Substitutions in a nanobody against a Clostridium DUF4325 protein

The target is a DUF4325 domain-containing protein from Clostridium.

Target sequence: MKIEKINVLCKYSINIEKNKFIIKGDGLFSKEDAEDYIKIFQNAIKTTDVKDLILIIDNGQFRMSFPDTKSFYENVCNAYINAEFKEKYIIMPENDIAKIQIRKNADRIFDYIKVISDINVIE

Starting nanobody, numbered sequentially along its chain: DVQLVESGGGLVQPGGSLRLSCAASGDISNIVINGWYRQAPGKQRELVATIDFRGNIDYADSVKGRFTISRDNAKNTVYLQMNSLRPEDTAVYYCNALKAIRAYKFRDYWGQGTLVTVSS

Backbone model:
């Protein structure tokens, strides 16, 4: 399965390869982009048997979100934490501001999801 | 191609106020978010406040109700009004502008920083 959306300021994709459920979000997300993303993610985990899949959240090129997306972080964190994947990993963004915003708005995710440097460290 | 100059920092007693300014010059087209960040000695830089091109605003929880970000588009200047200052607000304050270069690609611009010291 592969889902991809390209907007003016962001693109995101969901791609299932072998045993990995890979989410990639690049660029700057509006409130509308974030709401659409949550709906697409929730539908994907509802229609896919994810219990044997490894969740990879690839934020490498993520530039973060507009100020009006604070509720998006809480909803996304809950969706990631509650989804019943076999294992869950996150790749932190390269950009320092994106790191700061994740730490501010989504810090609790690190109690549940392990940080990795790239997808290749996972079998 | 964007230059940011902060001003307004200084020494102030607890409970006092300061107003920081960040004047932008150069090719300021397609700036989509302006922000204020701060870094205290030995600490990581943290977000203080952001304002986007639509006027939506986010604040750090530690400054809500005390600090106000605003923007004057005619002067290409972003302000941070800091009221009820506390010693823990002591830091170098940096302004930032996020410029959209092309579809989903961006560039950050930073000022050189202005020191705010809150002590009796």
């Amino acid at each position: 399965m592969k889902i991809e959306k390209i907007n003016v300021l962001c693109k995101y994709s969901i791609n299932i390869e072998k045993n990995k459920f890979i989410i990639k979000g690049d660029g700057l997300f509006s409130k509308e982009d974030a709401e659409d993303y949550i709906k697409i993610f929730q539908n994907a985990i509802k229609t896919t048997d994810v219990k044997d899949l490894i969740l990879i959240i690839d934020n490498g090129q993520f530039r973060m979100s507009f100020p009006d997306t604070k509720s998006f972080y809480e909803n996304v964190c809950n969706a990631y934490i509650n989804a019943e994947f076999k294992e869950k990993y996150i790749i932190m963004p390269e950009n320092d501001i994106a790191k700061i915003q994740i730490r501010k708005n989504a810090d609790r995710i690190f109690d549940y999801i392990k940080v990795i440097s790239d997808i290749n460290v996972i079998e | 191609d964007v230059q940011l100059v902060e001003s307004g920092g200084g020494l102030v007693q607890p409970g006092g106020s300061l107003r920081l300014s960040c004047a932008a010059s150069g090719d300021i087209s397609n700036i989509v978010i302006n922000g204020w960040y701060r870094q205290a000695p030995g600490k990581q830089r943290e977000l203080v406040a952001t304002i986007d091109f639509r006027g939506n605003i986010d604040y750090a929880d530690s400054v809500k109700g005390r600090f106000t970000i605003s923007r004057d588009n005619a002067k290409n200047t972003v302000y941070l009004q800091m009221n009820s200052l506390r010693p823990e607000d002591t830091a170098v304050y940096y302004c930032n502008a996020l410029k959209a270069i092309r579809a989903y690609k961006f560039r950050d611009y930073w000022g050189q920083g202005t020191l705010v010291t809150v002590s009796s």

Every structure and outcome here comes from a computed prediction, and none from measurement.

What does Y104F do in the nanobody's CDR3 loop? Predicted binding is essentially unchanged, so the starting design remains the parent. Tyr104 rests against target Cys10 and Lys11, and Phe104 keeps both while also reaching Ile6 and Leu9. The hydroxyl appears dispensable.

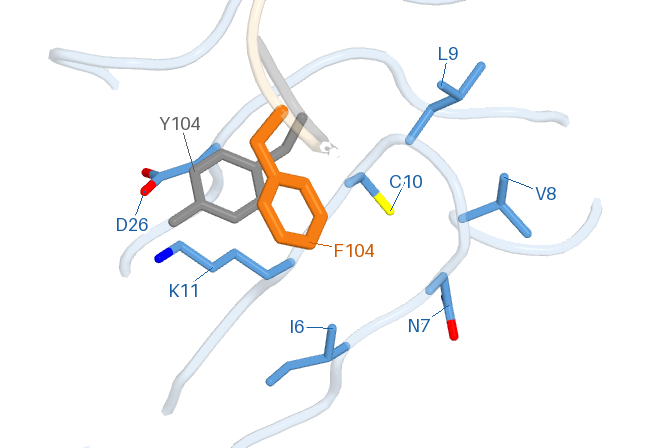
Y104F beside target Ile6, Leu9, Cys10 and Lys11, with the old side chain gray, the new one orange and target residues blue. Only one of the repeated predictions is pictured each time, with dashes for its possible hydrogen bonds; the discussion ignores those that don't recur across predictions.

How does A100L, also in CDR3, fare? It scores above the parent and takes its place. Ala100 only grazes target Leu9, whereas Leu100 sits firmly against it, probably burying more of that hydrophobic side chain.

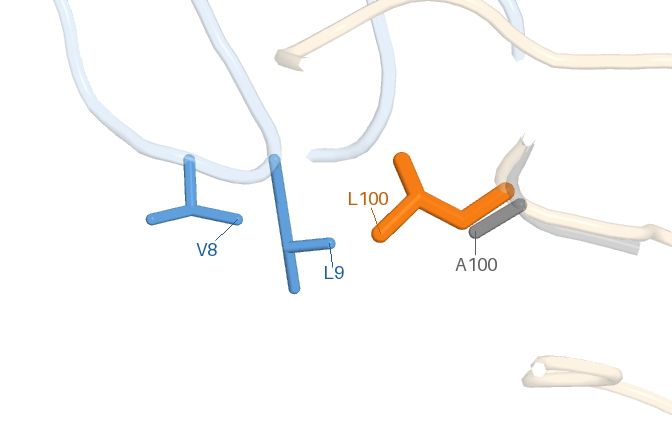
A100L beside target Val8 and Leu9.

What happens when V32S, D58K, L98Y and Y104W alter all three CDR loops? Predicted binding is far weaker, and the candidate has no reliable placement on the target. In the parent, Val32 and Leu98 contact target Leu28, while Asp58 forms salt bridges with target Lys70 and Lys104. A lysine facing those lysines could be repelled, though no substitution can be blamed individually.

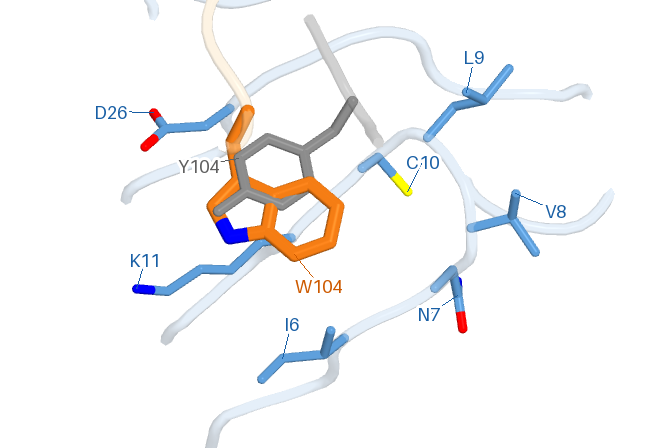
Y104W beside target Ile6, Val8, Cys10 and Lys11.

What about R54G in CDR2 with L98E, L100G and D108A in CDR3? This candidate scores far below the parent, and its pose is uncertain. It removes the side chains that form salt bridges from Arg54 to target Asp68 and from Asp108 to target Arg63. It also gives up the leucines against target Leu28 and Leu9. Any of these losses could contribute.

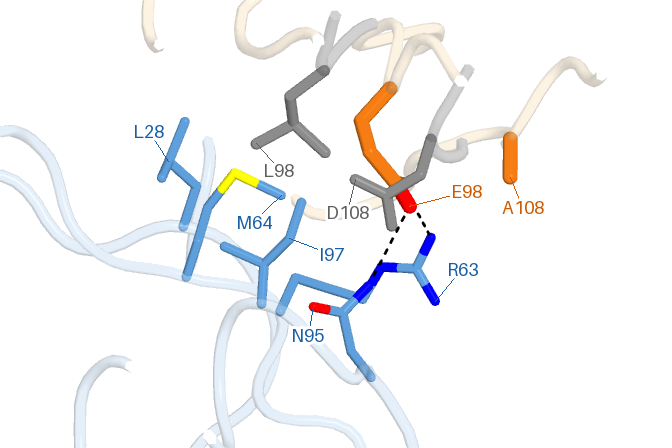
L98E and D108A near target Leu28, Arg63 and Asn95.

Does R54Y alone make a difference? Yes, predicted binding is weaker. Arg54 pairs with target Asp68, but Tyr54 finds no lasting partner, which suggests that the positive charge is useful in this setting.

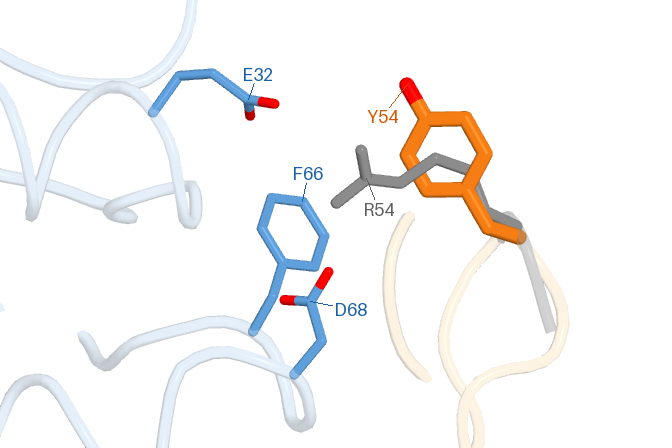
R54Y near target Phe66 and Asp68.

How do F53Y and D58W in CDR2 combine with L100V and A103I in CDR3? Together they score far below the parent, with no dependable pose. The replaced Phe53 and Leu100 lie against target Phe66 and Leu9 respectively, and Ala103 brushes target Val8. Trading the salt bridges of Asp58 for a bulky neutral ring is one plausible cause among several.

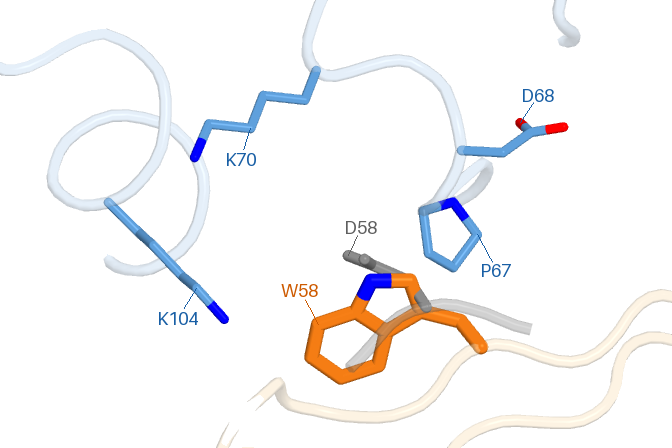
D58W near target Pro67, Lys70 and Lys104.

What follows from I33V, N56D, N96S and F106S? Binding is predicted to be weaker. In CDR3, Phe106 nestles among target Leu9, Gly27, Leu28 and Arg63, while Ser106 merely skims Arg63. Val33 in CDR1 loses target Leu28, and Asp56 in CDR2 brings a like charge near target Asp68. Binder position 96 hardly reaches target Ile97 either way. Lost packing and repulsion may both play a part.

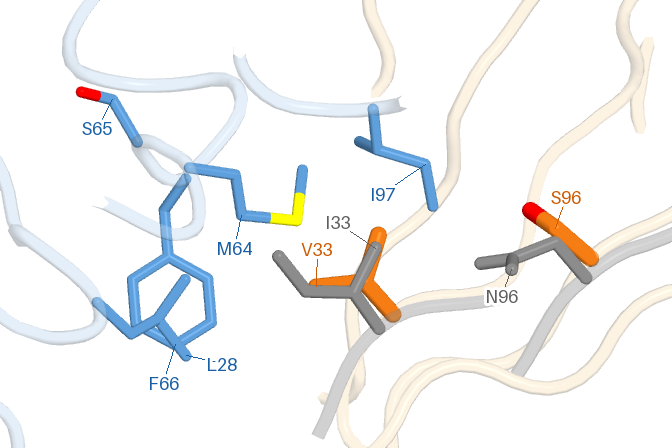
I33V and N96S near target Leu28, Met64, Phe66 and Ile97.

Where does F53L in CDR2 land? It scores about level with the parent, which is kept. Phe53 leans on target Phe66, whereas Leu53 makes no consistent contact. The salt bridge from Arg54 to target Asp68 also disappears, but binder Thr50 gains contact with target Met64, perhaps offsetting the losses.

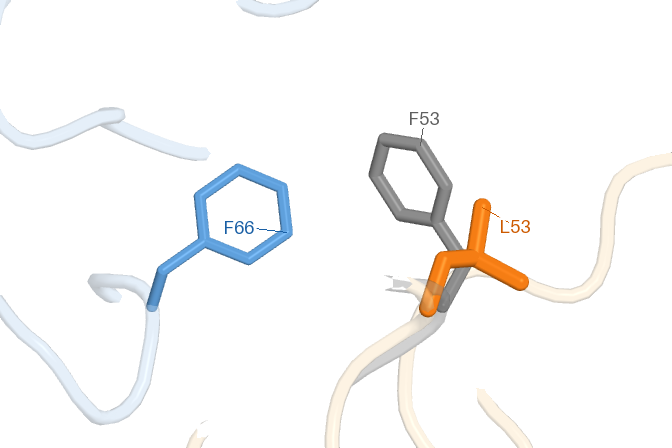
F53L near target Phe66.

What is the effect of N96M, A103K, Y104M and F106W, all in CDR3? Predicted binding hardly moves, and the parent stays. Met96 settles against target Ile97 as framework Tyr37 loses it, and Lys103 remains peripheral. Met104 lies against target Leu9, Cys10 and Asp26, while Trp106 retains much of the old ring's packing and adds a backbone hydrogen bond to target Arg63. Gains and losses may cancel.

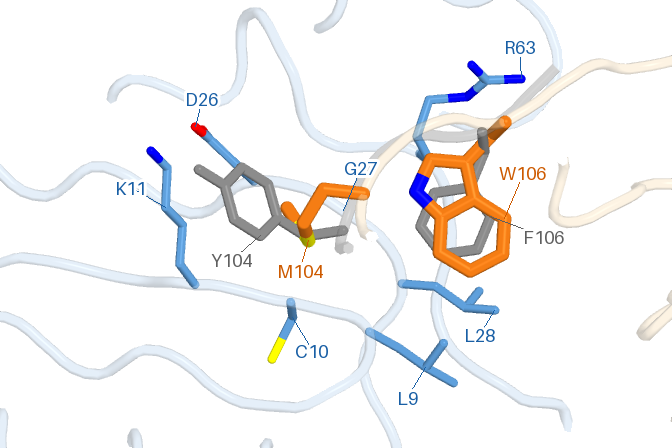
Y104M and F106W near target Leu9, Cys10, Asp26, Leu28 and Arg63.

How does D58N do by itself? It scores below the parent. Asn58 still touches target Pro67 but cannot form the salt bridges to target Lys70 and Lys104. The nanobody shifts, and its Ile33 leaves target Met64 and Phe66. The negative charge seems to help hold this parent's pose.

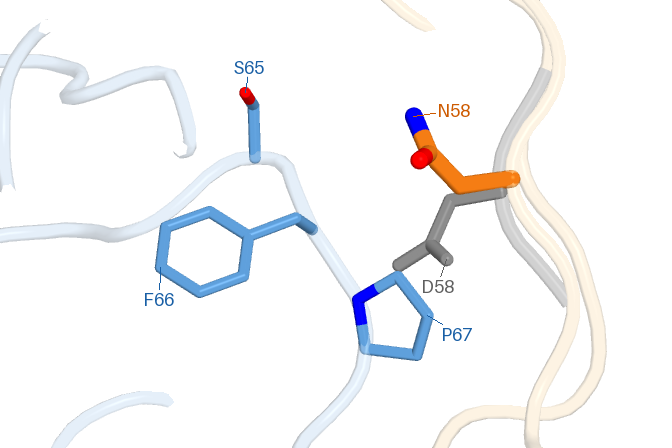
D58N near target Ser65, Phe66 and Pro67, with the old binder laid onto the new pose.

Does A103S matter? Predicted binding is about the same, and the substitution is not kept. Ala103 only brushes target Val8, and Ser103 is similarly loose beside target Asn7 and Val8, as might be expected at the rim of an interface.

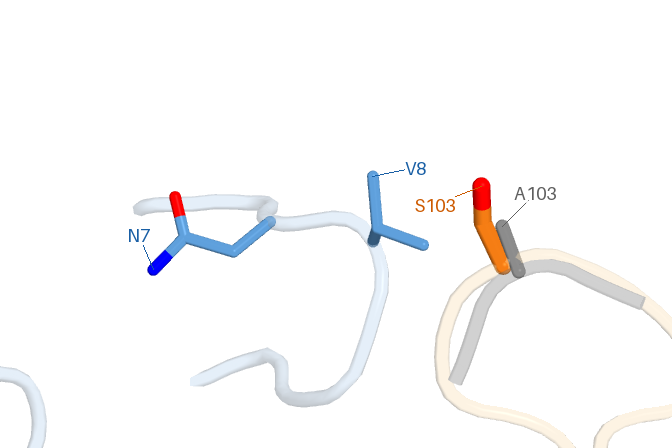
A103S near target Asn7 and Val8.

What comes of shortening a CDR3 side chain with L98V? The candidate roughly ties with the parent, which stays. Leu98 presses against target Leu28, while Val98 makes only glancing contact with target Arg63, Met64 and Ile97. A new hydrogen bond from framework Gln44 to target Arg103 may compensate.

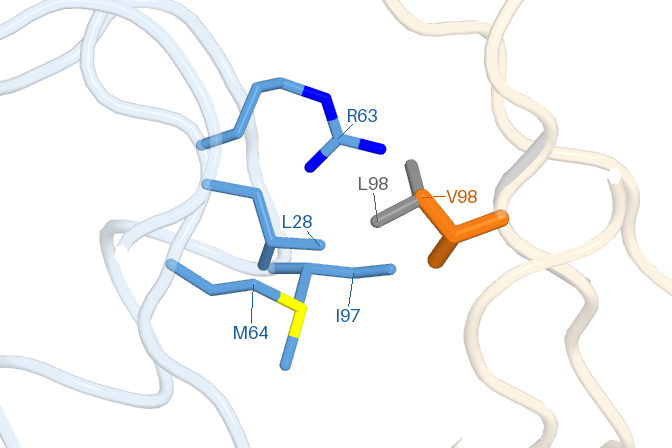
L98V near target Leu28, Arg63, Met64 and Ile97.

What if D58N, L98V, Y104F and F106P come together? Predicted binding is stronger, and all four pass into the new parent. The pose shifts. Phe104 lies against target Leu9, Cys10, Lys11 and Asp26, and the backbone hydrogen bond at this position moves from target Val8 to Gly27. Pro106 fits against target Gly27, Leu28, Gln61 and Arg63, and Val98 contacts Leu28. Asn58 again lacks the salt bridges, but in the framework Tyr37 now hydrogen-bonds to target Arg63 and Leu47 meets target Phe66.

Singly, D58N scores lower, while L98V and Y104F change little. Proline may restrict CDR3 to a shape that suits the new pose, but F106P is not tested alone, so the gain belongs to the combination.

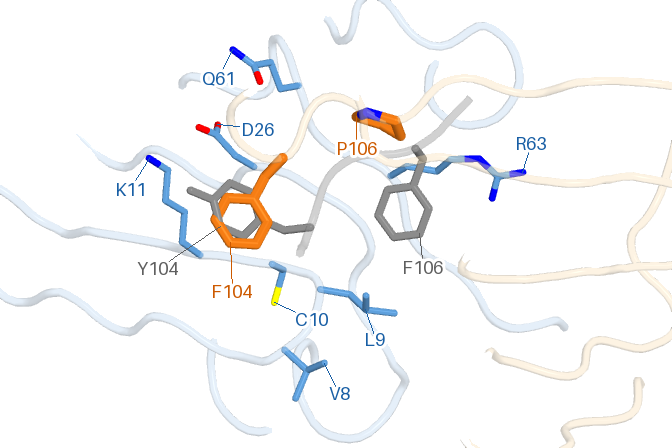
Y104F and F106P near target Leu9, Cys10, Lys11, Asp26, Gln61 and Arg63.

How does this parent respond to F104N? Predicted binding becomes far weaker. Asn104 holds neither the ring's contacts around target Leu9 and Cys10 nor the backbone hydrogen bond to target Gly27. A small polar amide apparently cannot replace a large hydrophobic anchor here.

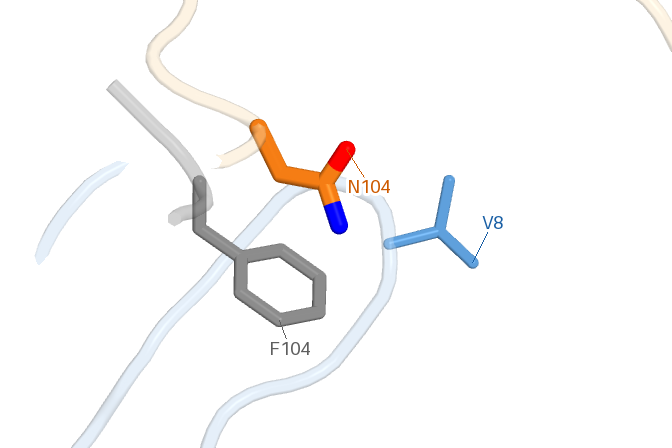
F104N with target Val8, the old binder laid onto the new pose.

And how does it respond to F104W? The two score about equally, so Phe104 stays. Trp104 preserves the packing and the backbone hydrogen bond and extends to target Ile6. The site seems to have room for a larger ring without rewarding it.

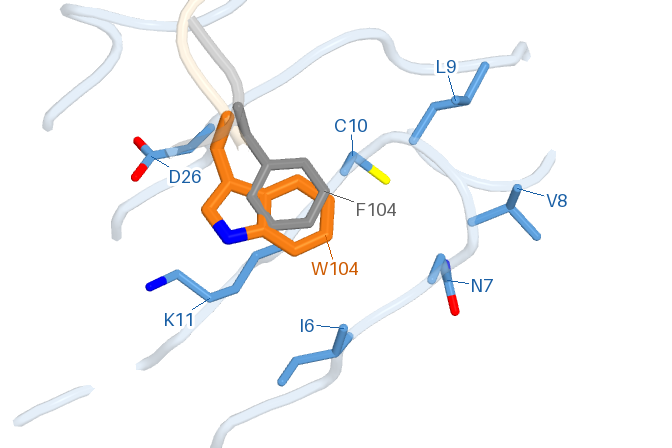
F104W beside target Ile6, Leu9, Cys10, Lys11 and Asp26.

What does I33L change in CDR1? The candidate scores above the parent and replaces it. Ile33 contacts target Leu9 and Leu28, whereas Leu33 contacts Leu28 and Ser65. Binder Thr50 gains a hydrogen bond to the backbone of target Ser65, Val32 regains target Leu28, and Asn58 reaches target Phe66. Moving the side chain's branch point may let these neighbors settle more closely.

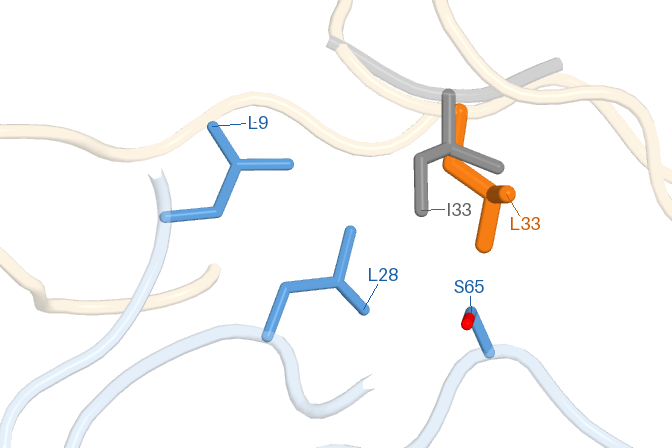
I33L near target Leu9, Leu28 and Ser65.

How does L33W compare? Predicted binding is comparable, and Leu33 is retained. Trp33 keeps target Leu28 and Ser65 and adds a hydrogen bond to the Ser65 backbone. Framework contacts rearrange, including loss of a salt bridge from Glu46 to target Lys104, which may cancel any benefit.

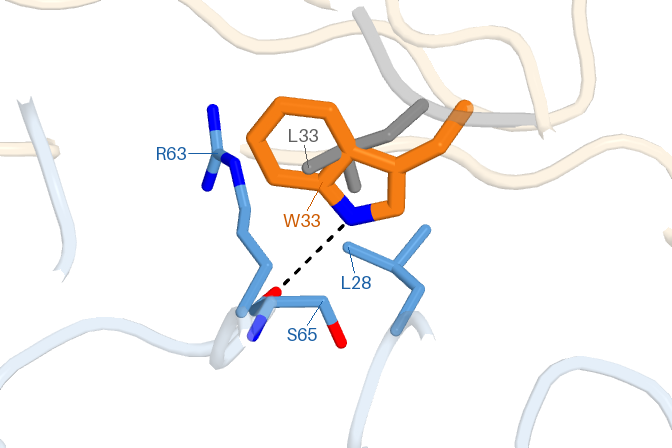
L33W near target Leu28, Arg63 and Ser65.

The best design overall carries I33L, D58N, L98V, A100L, Y104F and F106P. It scores far above the starting nanobody, and its interface is predicted with confidence.

Final sequence: DVQLVESGGGLVQPGGSLRLSCAASGDISNIVLNGWYRQAPGKQRELVATIDFRGNINYADSVKGRFTISRDNAKNTVYLQMNSLRPEDTAVYYCNAVKLIRAFKPRDYWGQGTLVTVSS

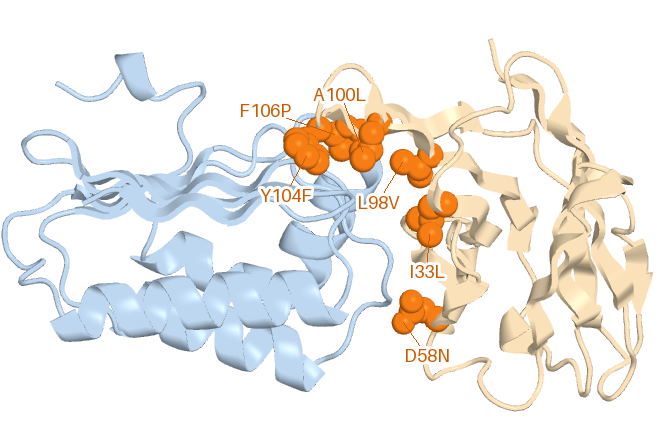
The final complex, with the target pale blue, the binder pale orange and side chains that differ from the start as orange spheres.

Against this target, the predictions favor hydrophobic cover for the surface around Leu9, Cys10, Gly27 and Leu28. On the binder, that means a large hydrophobic side chain at 104, where phenylalanine and tryptophan do equally well, and leucine rather than alanine at 100. At 33, leucine or tryptophan spans target Leu28 and Ser65. Pro106 is favored in the company of Asn58, Val98 and Phe104.

In the final model, binder Asp108, Tyr37 and Asn96 give target Arg63 a salt bridge and hydrogen bonds, while framework Leu47 covers target Phe66 and Pro67 and Trp110 covers target Ile97, though none of these binder residues is tested singly. The predictions argue against a small polar residue at binder position 104. In the earlier pose they also disfavor replacing Arg54 with tyrosine or neutralizing Asp58 alone, yet the best design does without that aspartate, so the value of a charge appears to depend on the pose and the residues around it.